# A minibinder against TTC9C from Flustrina

The target is TTC9C from Flustrina: MESLAVDGFSRGSLEKVEHLLREAKKYKEEGNAWYLSKDYRKAIRCYHQSLLYIKSITQGQDTVGTLLGVNQKESLPADVQQTISKLSRDCHNNLAACIMNKDDPDYTKVISYCDLVIDDQPTNAKAHFRKGVSLYNLKDYDTALTSFLKAKDSAGAPDSQINKYINMCHQANKVETQKMKATYQNMFKQMAV

The starting minibinder: SNSKESEKFKEEIKELIKELKSLSQKEQIKVLKKYLEKVEKIESGKVSPVVMIKSMQPLLKVLEENKDNDEIKILTRKVYKIKYKAGKEWAKEN

Predicted structure:
Amino acid sequence: MESLAVDGFSRGSLEKVEHLLREAKKYKEEGNAWYLSKDYRKAIRCYHQSLLYIKSITQGQDTVGTLLGVNQKESLPADVQQTISKLSRDCHNNLAACIMNKDDPDYTKVISYCDLVIDDQPTNAKAHFRKGVSLYNLKDYDTALTSFLKAKDSAGAPDSQINKYINMCHQANKVETQKMKATYQNMFKQMAV
Amino acid sequence: SNSKESEKFKEEIKELIKELKSLSQKEQIKVLKKYLEKVEKIESGKVSPVVMIKSMQPLLKVLEENKDNDEIKILTRKVYKIKYKAGKEWAKEN
């Protein structure tokens, strides 16, 4: 039973995985079309549907592997696993972009999607940049600056938008530093005397 | 305040400044990030606020010579925050 189930599952699961991947790709491409039309609500729906198909692949593998005592995730070809990871990253990046383009963006949600991308691909320049913009809008300029520098290092080429935000973070920080100096100026002089 | 810990901190900063002068800017950033994380974890009262503020001043002078680097600007701001946190602690006592 376990020998036949594992062998038949691996072959049958790969065919099912490929079908679910085709559906996930279809919904991502449909989401891209809605995004280009600036219908961010419909784009978000499509990207979430794509992610549901991806979840069906990963959730099904974990359940069967656990029950059989076999690590089913390790049986998938490496190129298939990379395809799933890329597709998931693309959807999370696109969701972050959609949310940022809405009126009154939920920047905390944007950051959570960006973090999922970064956890999988630490050199993803777009995710670092969107995280930086979100932190900037939340007025966390120190953390935003760190994210923008990671975006700059990951971009491979100069980007005027990244540099603009770096300068904006430095300017905001300069103002706060000057306020700190003014507040404690007399105290530091007393220490020196 | 703990005079042994304060003297150890003072010597650490002196050695850090010597090390920084012989390092490339990229290596300076790496060393500073690691050291400042350690300093941020120092428990309140373990190092004298006056010693911390005075020891940090020469470090700021070194960092300000490299103002054009974005990561040095971040680290410089961290040093200012450490200095002013120590100043707040001193003010509560004085």
């Amino acid at each position: 039973m376990e020998s036949l189930a594992v062998d038949g599952f691996s072959r049958g699961s790969l065919e099912k995985v490929e079908h679910l991947l085709r559906e996930a790709k279809k919904y991502k491409e449909e989401g891209n079309a809605w995004y280009l039309s600036k219908d961010y609500r419909k784009a978000i729906r499509c990207y979430h549907q794509s992610l549901l198909y991806i979840k069906s692949i990963t959730q099904g593998q974990d359940t069967v592997g656990t029950l059989l005592g076999v690590n089913q995730k390790e049986s998938l070809p490496a190129d298939v696993q990379q395809t799933i990871s890329k597709l998931s990253r693309d959807c999370h990046n696109n969701l972050a972009a959609c949310i940022m383009n809405k009126d009154d963006p939920d920047y905390t949600k944007v950051i959570s999607y960006c973090d999922l991308v970064i956890d999988d691909q630490p050199t993803n320049a777009k995710a670092h940049f969107r995280k930086g913009v979100s932190l900037y809008n939340l007025k966390d300029y120190d953390t935003a600056l760190t994210s923008f520098l990671k975006a700059k290092d990951s971009a491979g080429a100069p980007d005027s938008q990244i540099n603009k935000y770096i300068n904006m973070c430095h300017q905001a920080n300069k103002v706060e530093t000057q306020k700190m100096k003014a507040t404690y100026q007399n105290m530091f002089k007393q220490m020196a005397v | 305040s703990n005079s042994k810990e304060s003297e150890k901190f003072k010597e650490e900063i002196k050695e850090l400044i010597k090390e920084l002068k012989s390092l490339s800017q990229k290596e300076q950033i790496k060393v500073l990030k690691k050291y400042l994380e350690k300093v941020e974890k120092i428990e309140s009262g373990k190092v004298s606020p006056v010693v911390m503020i005075k020891s940090m001043q020469p470090l700021l002078k070194v960092l300000e010579e490299n103002k054009d680097n974005d990561e040095i600007k971040i680290l410089t701001r961290k040093v200012y925050k450490i200095k002013y946190k120590a100043g707040k602690e001193w003010a509560k006592e004085n």

Every structure and every change in binding described here is computed, not measured.

## Along the binder's helix 4

The first variant changes serine 3 to proline, tyrosine 35 to glutamate and tryptophan 90 to tyrosine. It is predicted to bind more strongly than the start and becomes the running best. Positions 3 and 35 make no steady target contact, and Tyr90, on helix 4, lies against the target's Met187 and Met191 as the tryptophan did. The binder's Ile53 also picks up the target's Val193, but no single mutation can take the credit.

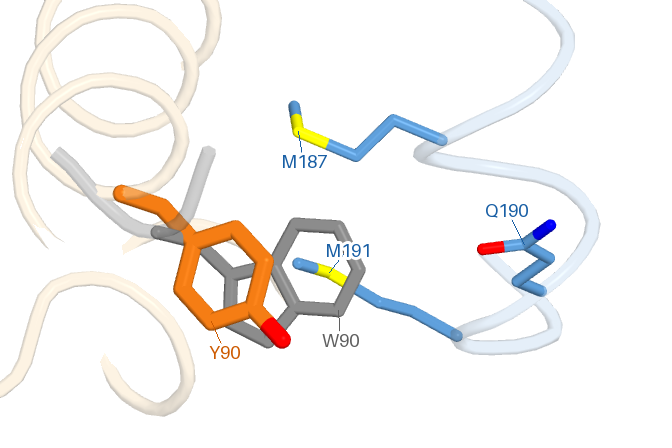
Tryptophan 90 to tyrosine beside Met187, Gln190 and Met191, with the old side chain gray, the new one orange and target residues blue. Here and below, any dashes link polar atoms that lie close in one sampled model; the text counts only contacts that most of the models share.

In silico, isoleucine 53 to leucine, aspartate 70 to glutamate and lysine 73 to glutamine together lower affinity sharply, and are dropped. Ile53, on helix 3, had touched the target's Phe188, Met191 and Val193; Asp70 had paired with its Lys152, and both Asp70 and Lys73 had met its His170. The variant has no reliable placement, so I cannot say which loss matters.

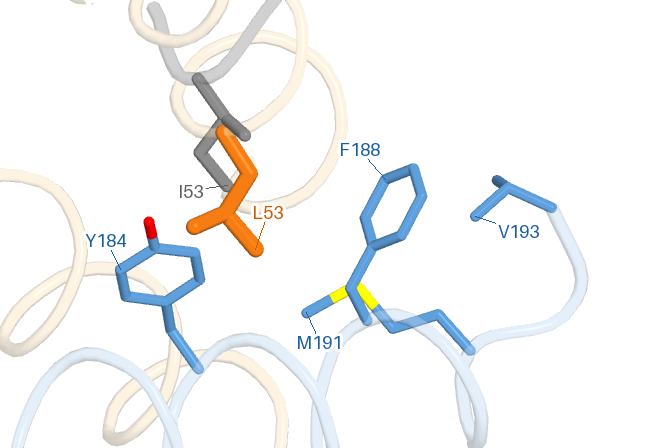
Isoleucine 53 to leucine, with the target's Tyr184, Phe188, Met191 and Val193.

Under lysine 73 to asparagine alone, predicted affinity goes down, and the lysine stays. Its long side chain rests on the target's His170, which asparagine only grazes, so reach probably matters here. The binder's Ile53 also loses the target's Val193.

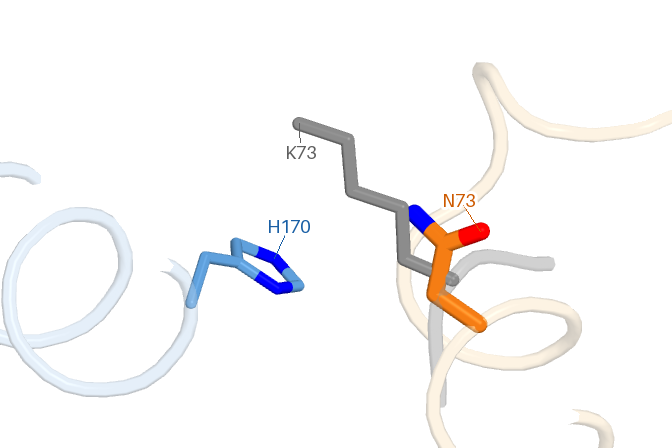
Lysine 73 to asparagine, beside the target's His170.

With lysine 83 to valine, the binder appears in the model to bind more tightly, giving a new running best. The lysine lay against the target's Phe188; the valine meets its Tyr184, and the pose shifts. On helix 3, Ile53 trades the target's Phe188 and Val193 for Tyr184, while Val50 gains Met191 and Lys54 gains Phe188. The binder's Arg77 gives up a hydrogen bond to the target's Asn173. A compact, nonpolar side chain plausibly lets both helices settle around this aromatic patch.

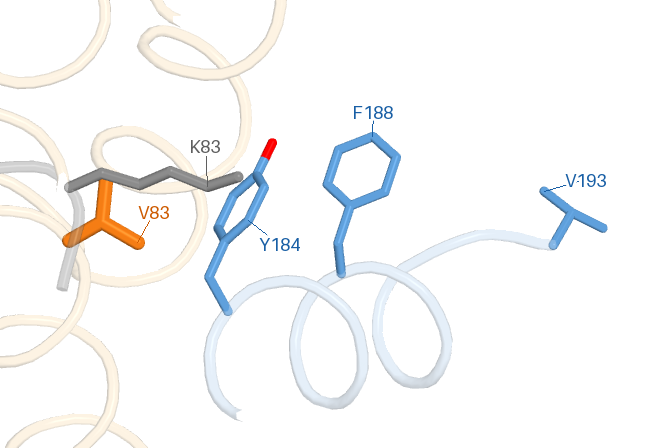
Lysine 83 to valine, with the target's Tyr184, Phe188 and Val193.

My prediction is that lysine 46 to glutamate, tyrosine 84 to alanine and glutamate 89 to lysine together strengthen binding, and all are carried forward. Loop position 46 and helical position 89 have no steady target contact, and Ala84 gives up the tyrosine's packing on the target's Met180 and Thr183. The binder's Glu64 loses a salt bridge to the target's Lys181, while Ile53 gains a backbone hydrogen bond to its Tyr184. Removing bulk may help helix 3 seat itself, though that mutation is not tested alone.

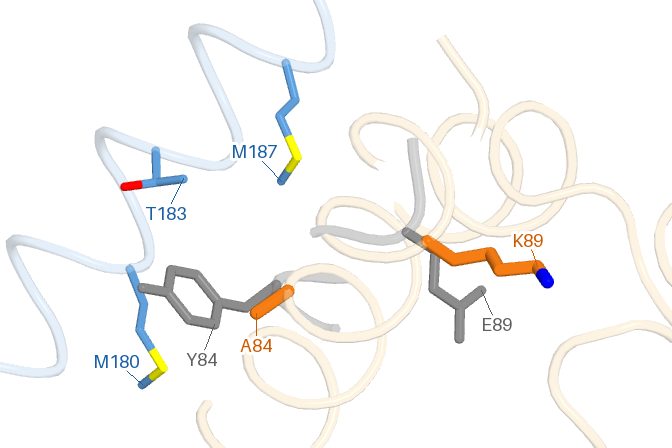
Tyrosine 84 to alanine and glutamate 89 to lysine, with the target's Met180, Thr183 and Met187.

## Around the target's Asp142 and Asn173

The next variant takes the running best and changes glutamine 57 to phenylalanine, arginine 77 to leucine and valine 83 to serine. It is predicted to be much the weaker binder and is set aside. Arg77 had formed salt bridges with the target's Asp142 and Glu176 and hydrogen bonds with its Asn173 and Thr177, none of which a leucine side chain can supply. Gln57 and Val83 had both touched the target's Tyr184. No dependable pose emerges to separate these effects.

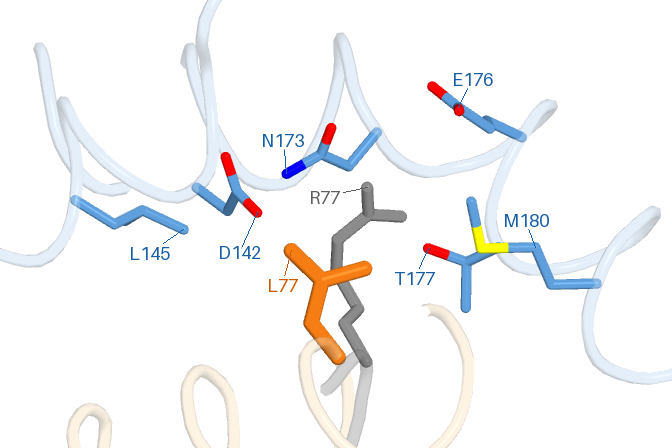
Arginine 77 to leucine, among the target's Asp142, Asn173, Glu176 and Thr177.

Computationally, glutamine 57 to glutamate, glutamate 71 to aspartate and arginine 77 to valine should greatly lower affinity, so they are not kept. Val77 still touches the target's Asp142 and Asn173, but without the arginine's polar bonds. The shorter Asp71 loses the target's Leu149, and Glu57 keeps its packing but loses the backbone hydrogen bond to Tyr184. I suspect the uncompensated acidic patch is costly.

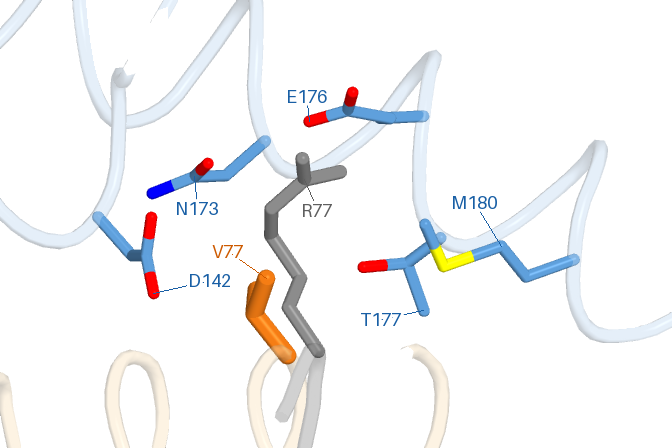
Arginine 77 to valine, with the target's Asp142, Asn173, Glu176 and Thr177.

Under glutamine 57 to lysine, aspartate 70 to methionine and isoleucine 74 to histidine, modelled affinity falls steeply, and the running best stands. Lys57 preserves the glutamine's contacts. Met70 leaves the target's Leu149 and Ile166 for Leu145, and touches His170 without the former hydrogen bond. His74 abandons the target's Leu145 to hydrogen-bond with Asp142. That new bond may be poor payment for the disturbed hydrophobic packing.

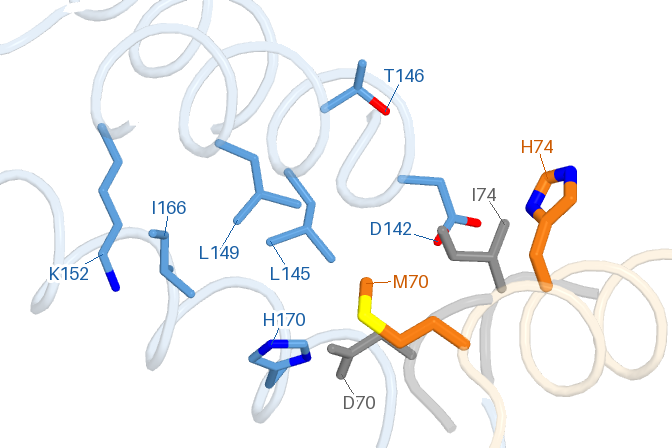
Aspartate 70 to methionine and isoleucine 74 to histidine, with the target's Asp142, Leu145, Leu149, Ile166 and His170.

## The face bearing the target's Met180 and Tyr184

With glutamine 57 to phenylalanine, arginine 77 to tyrosine and tyrosine 80 to phenylalanine, the binder is expected to bind far less tightly, and the variant is discarded. Tyr80 had rested on the target's Met180, Lys181 and Tyr184. Phenylalanine retains the ring, but Tyr77 lacks the charge that matched the target's acids. Without a credible pose, blame stays uncertain.

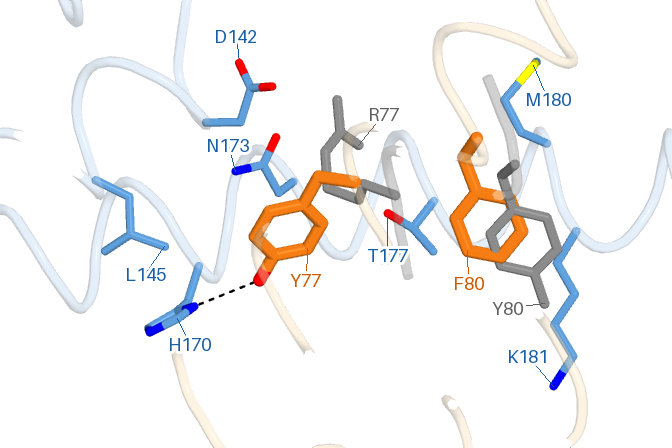
Arginine 77 to tyrosine and tyrosine 80 to phenylalanine, with the target's Asp142, Asn173, Thr177, Met180 and Lys181.

The prediction is that valine 31 to glutamine, valine 47 to isoleucine and tyrosine 80 to methionine weaken binding, so these too are dropped. Only position 80 steadily touches the target, where methionine keeps Met180 and Tyr184 but exchanges Lys181 for Thr177. The binder's Ile53 and Gln57 lose their backbone hydrogen bonds to the target's Tyr184, hinting that Tyr80 helps hold that arrangement.

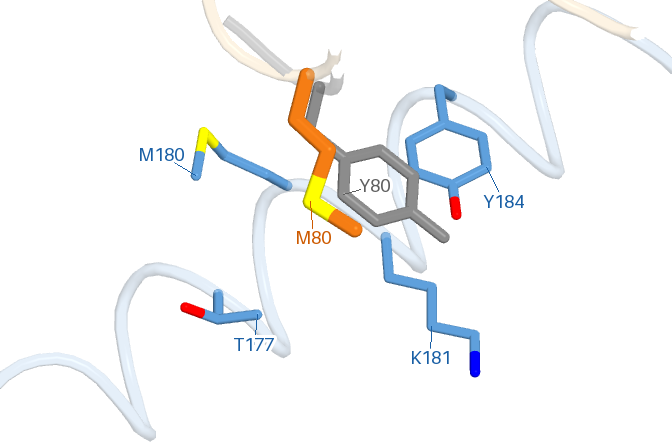
Tyrosine 80 to methionine, against the target's Thr177, Met180, Lys181 and Tyr184.

Another variant of the running best carries lysine 54 to arginine, lysine 73 to leucine and arginine 77 to glutamine. Predicted to be far weaker, it is not retained. Arg54 moves from the target's Met191 to Val193, and Leu73 from its His170 to Asn173, Lys174 and Thr177. Gln77 still hydrogen-bonds to the target's Thr177 and Asn173 backbone, but the salt bridges vanish, suggesting that neutral hydrogen bonding cannot replace the charge.

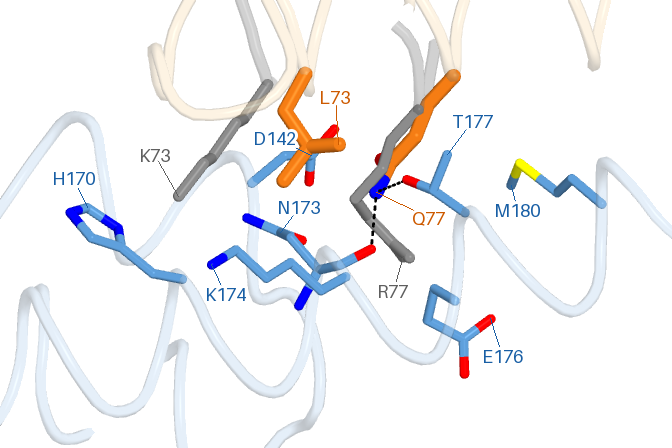
Arginine 77 to glutamine and lysine 73 to leucine, with the target's Asp142, His170, Asn173, Glu176 and Thr177.

In silico, glutamine 57 to isoleucine, leucine 60 to phenylalanine and lysine 81 to asparagine should cut affinity heavily, leaving the running best unchanged. Gln57 and Leu60 had both met the target's Tyr184, and Lys81 had formed a salt bridge with its Asp142. Crowding at the tyrosine or the lost charge could be responsible, but there is no trustworthy pose to inspect.

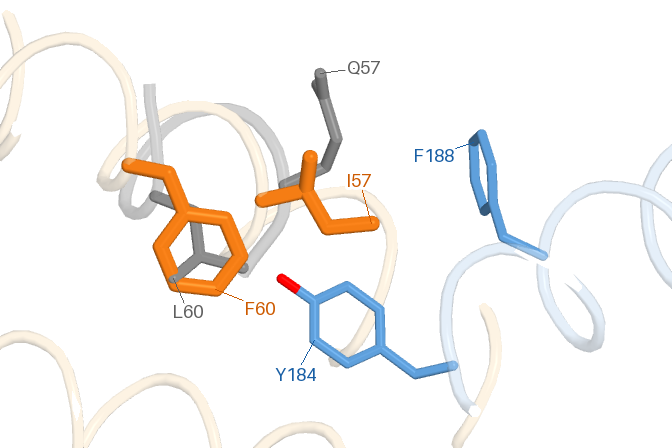
Glutamine 57 to isoleucine and leucine 60 to phenylalanine, beside the target's Tyr184 and Phe188.

## From the target's Asp142 to His170

Under lysine 73 to glutamate, isoleucine 74 to valine and lysine 81 to tyrosine, computed affinity drops a long way, and none is kept. Glu73 still touches the target's His170 and Val74 its Leu145, while Tyr81 replaces the salt bridge to Asp142 with a hydrogen bond. Such modest contact changes hardly explain the drop, although losing positive charge near the target's acids may contribute.

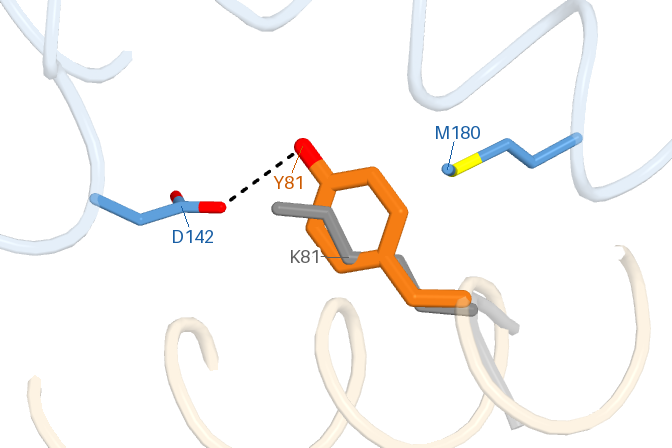
Lysine 81 to tyrosine, with the target's Asp142 and Met180.

With lysine 54 to methionine, aspartate 70 to glutamine and arginine 77 to alanine, the modelled binder appears to hold the target far less tightly, and is set aside. It has no convincing docked position. Alanine cannot reproduce Arg77's network, but Lys54's hydrogen bond to the target's Met191 backbone and Asp70's to its His170 are also at stake.

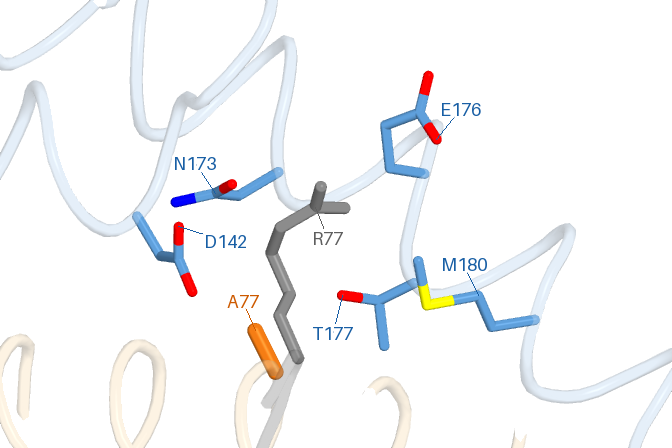
Arginine 77 to alanine, with the target's Asp142, Asn173, Glu176, Thr177 and Met180.

I would predict that aspartate 70 to asparagine, glutamate 71 to aspartate and glycine 87 to lysine weaken binding greatly, and they are not adopted. Lys87 packs against the target's Met187, which glycine hardly reached. However, Asn70 only brushes the target's Leu145 and His170, Asp71 loses its Leu149, and the binder's Lys73 and Ile74 slip off their partners. This end of helix 4 seems to come unseated.

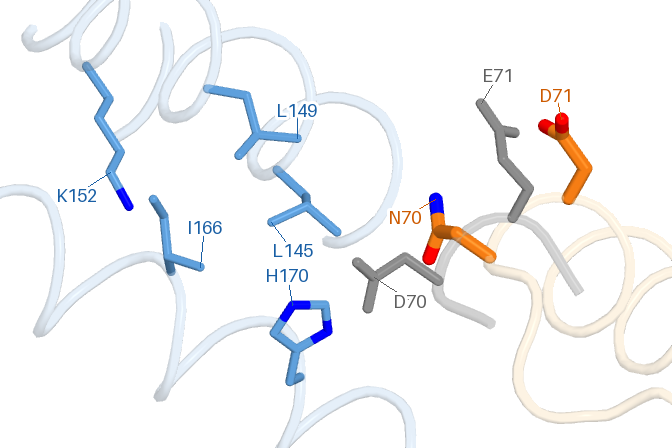
Aspartate 70 to asparagine and glutamate 71 to aspartate, with the target's Leu145, Leu149, Ile166 and His170.

## The whole interface

The best design overall carries Pro3, Glu35, Glu46, Val83, Ala84, Lys89 and Tyr90. It is predicted to bind far better than the start, with a confidently modelled interface.

Its sequence: SNPKESEKFKEEIKELIKELKSLSQKEQIKVLKKELEKVEKIESGEVSPVVMIKSMQPLLKVLEENKDNDEIKILTRKVYKIVAKAGKKYAKEN

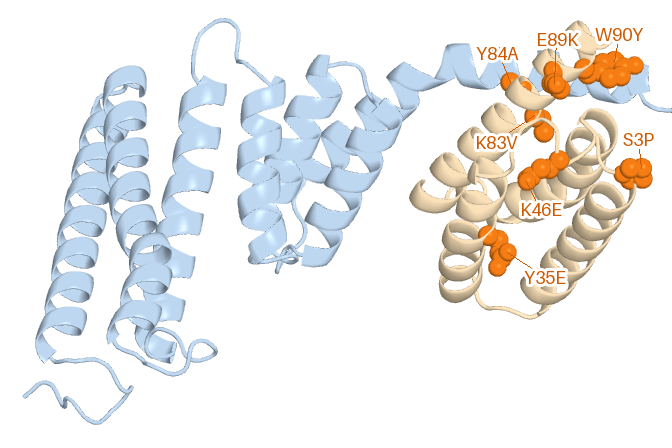
The final complex, with the target pale blue, the binder pale orange and side chains that differ from the start as orange spheres.

The predictions favor positive charge facing the target's Asp142 and Glu176, supplied by the binder's Arg77 and Lys81. Every variant replacing either is predicted to bind far worse, though always with other mutations present. Nearby, they favor Asp70 and a long Lys73 against the target's His170, with Glu71 reaching its Leu149 and nonpolar Ile74 on its Leu145.

Around the target's Tyr184, Phe188 and Met191, they favor close packing by the binder's Val50, Ile53, Lys54, Gln57, Leu60, Tyr80 and Tyr90, with a compact valine rather than lysine at 83. The large ring at 84 appears dispensable. They argue against neutralizing the basic side chains, shortening those that reach His170 and Leu149, and trading established packing for an isolated new contact.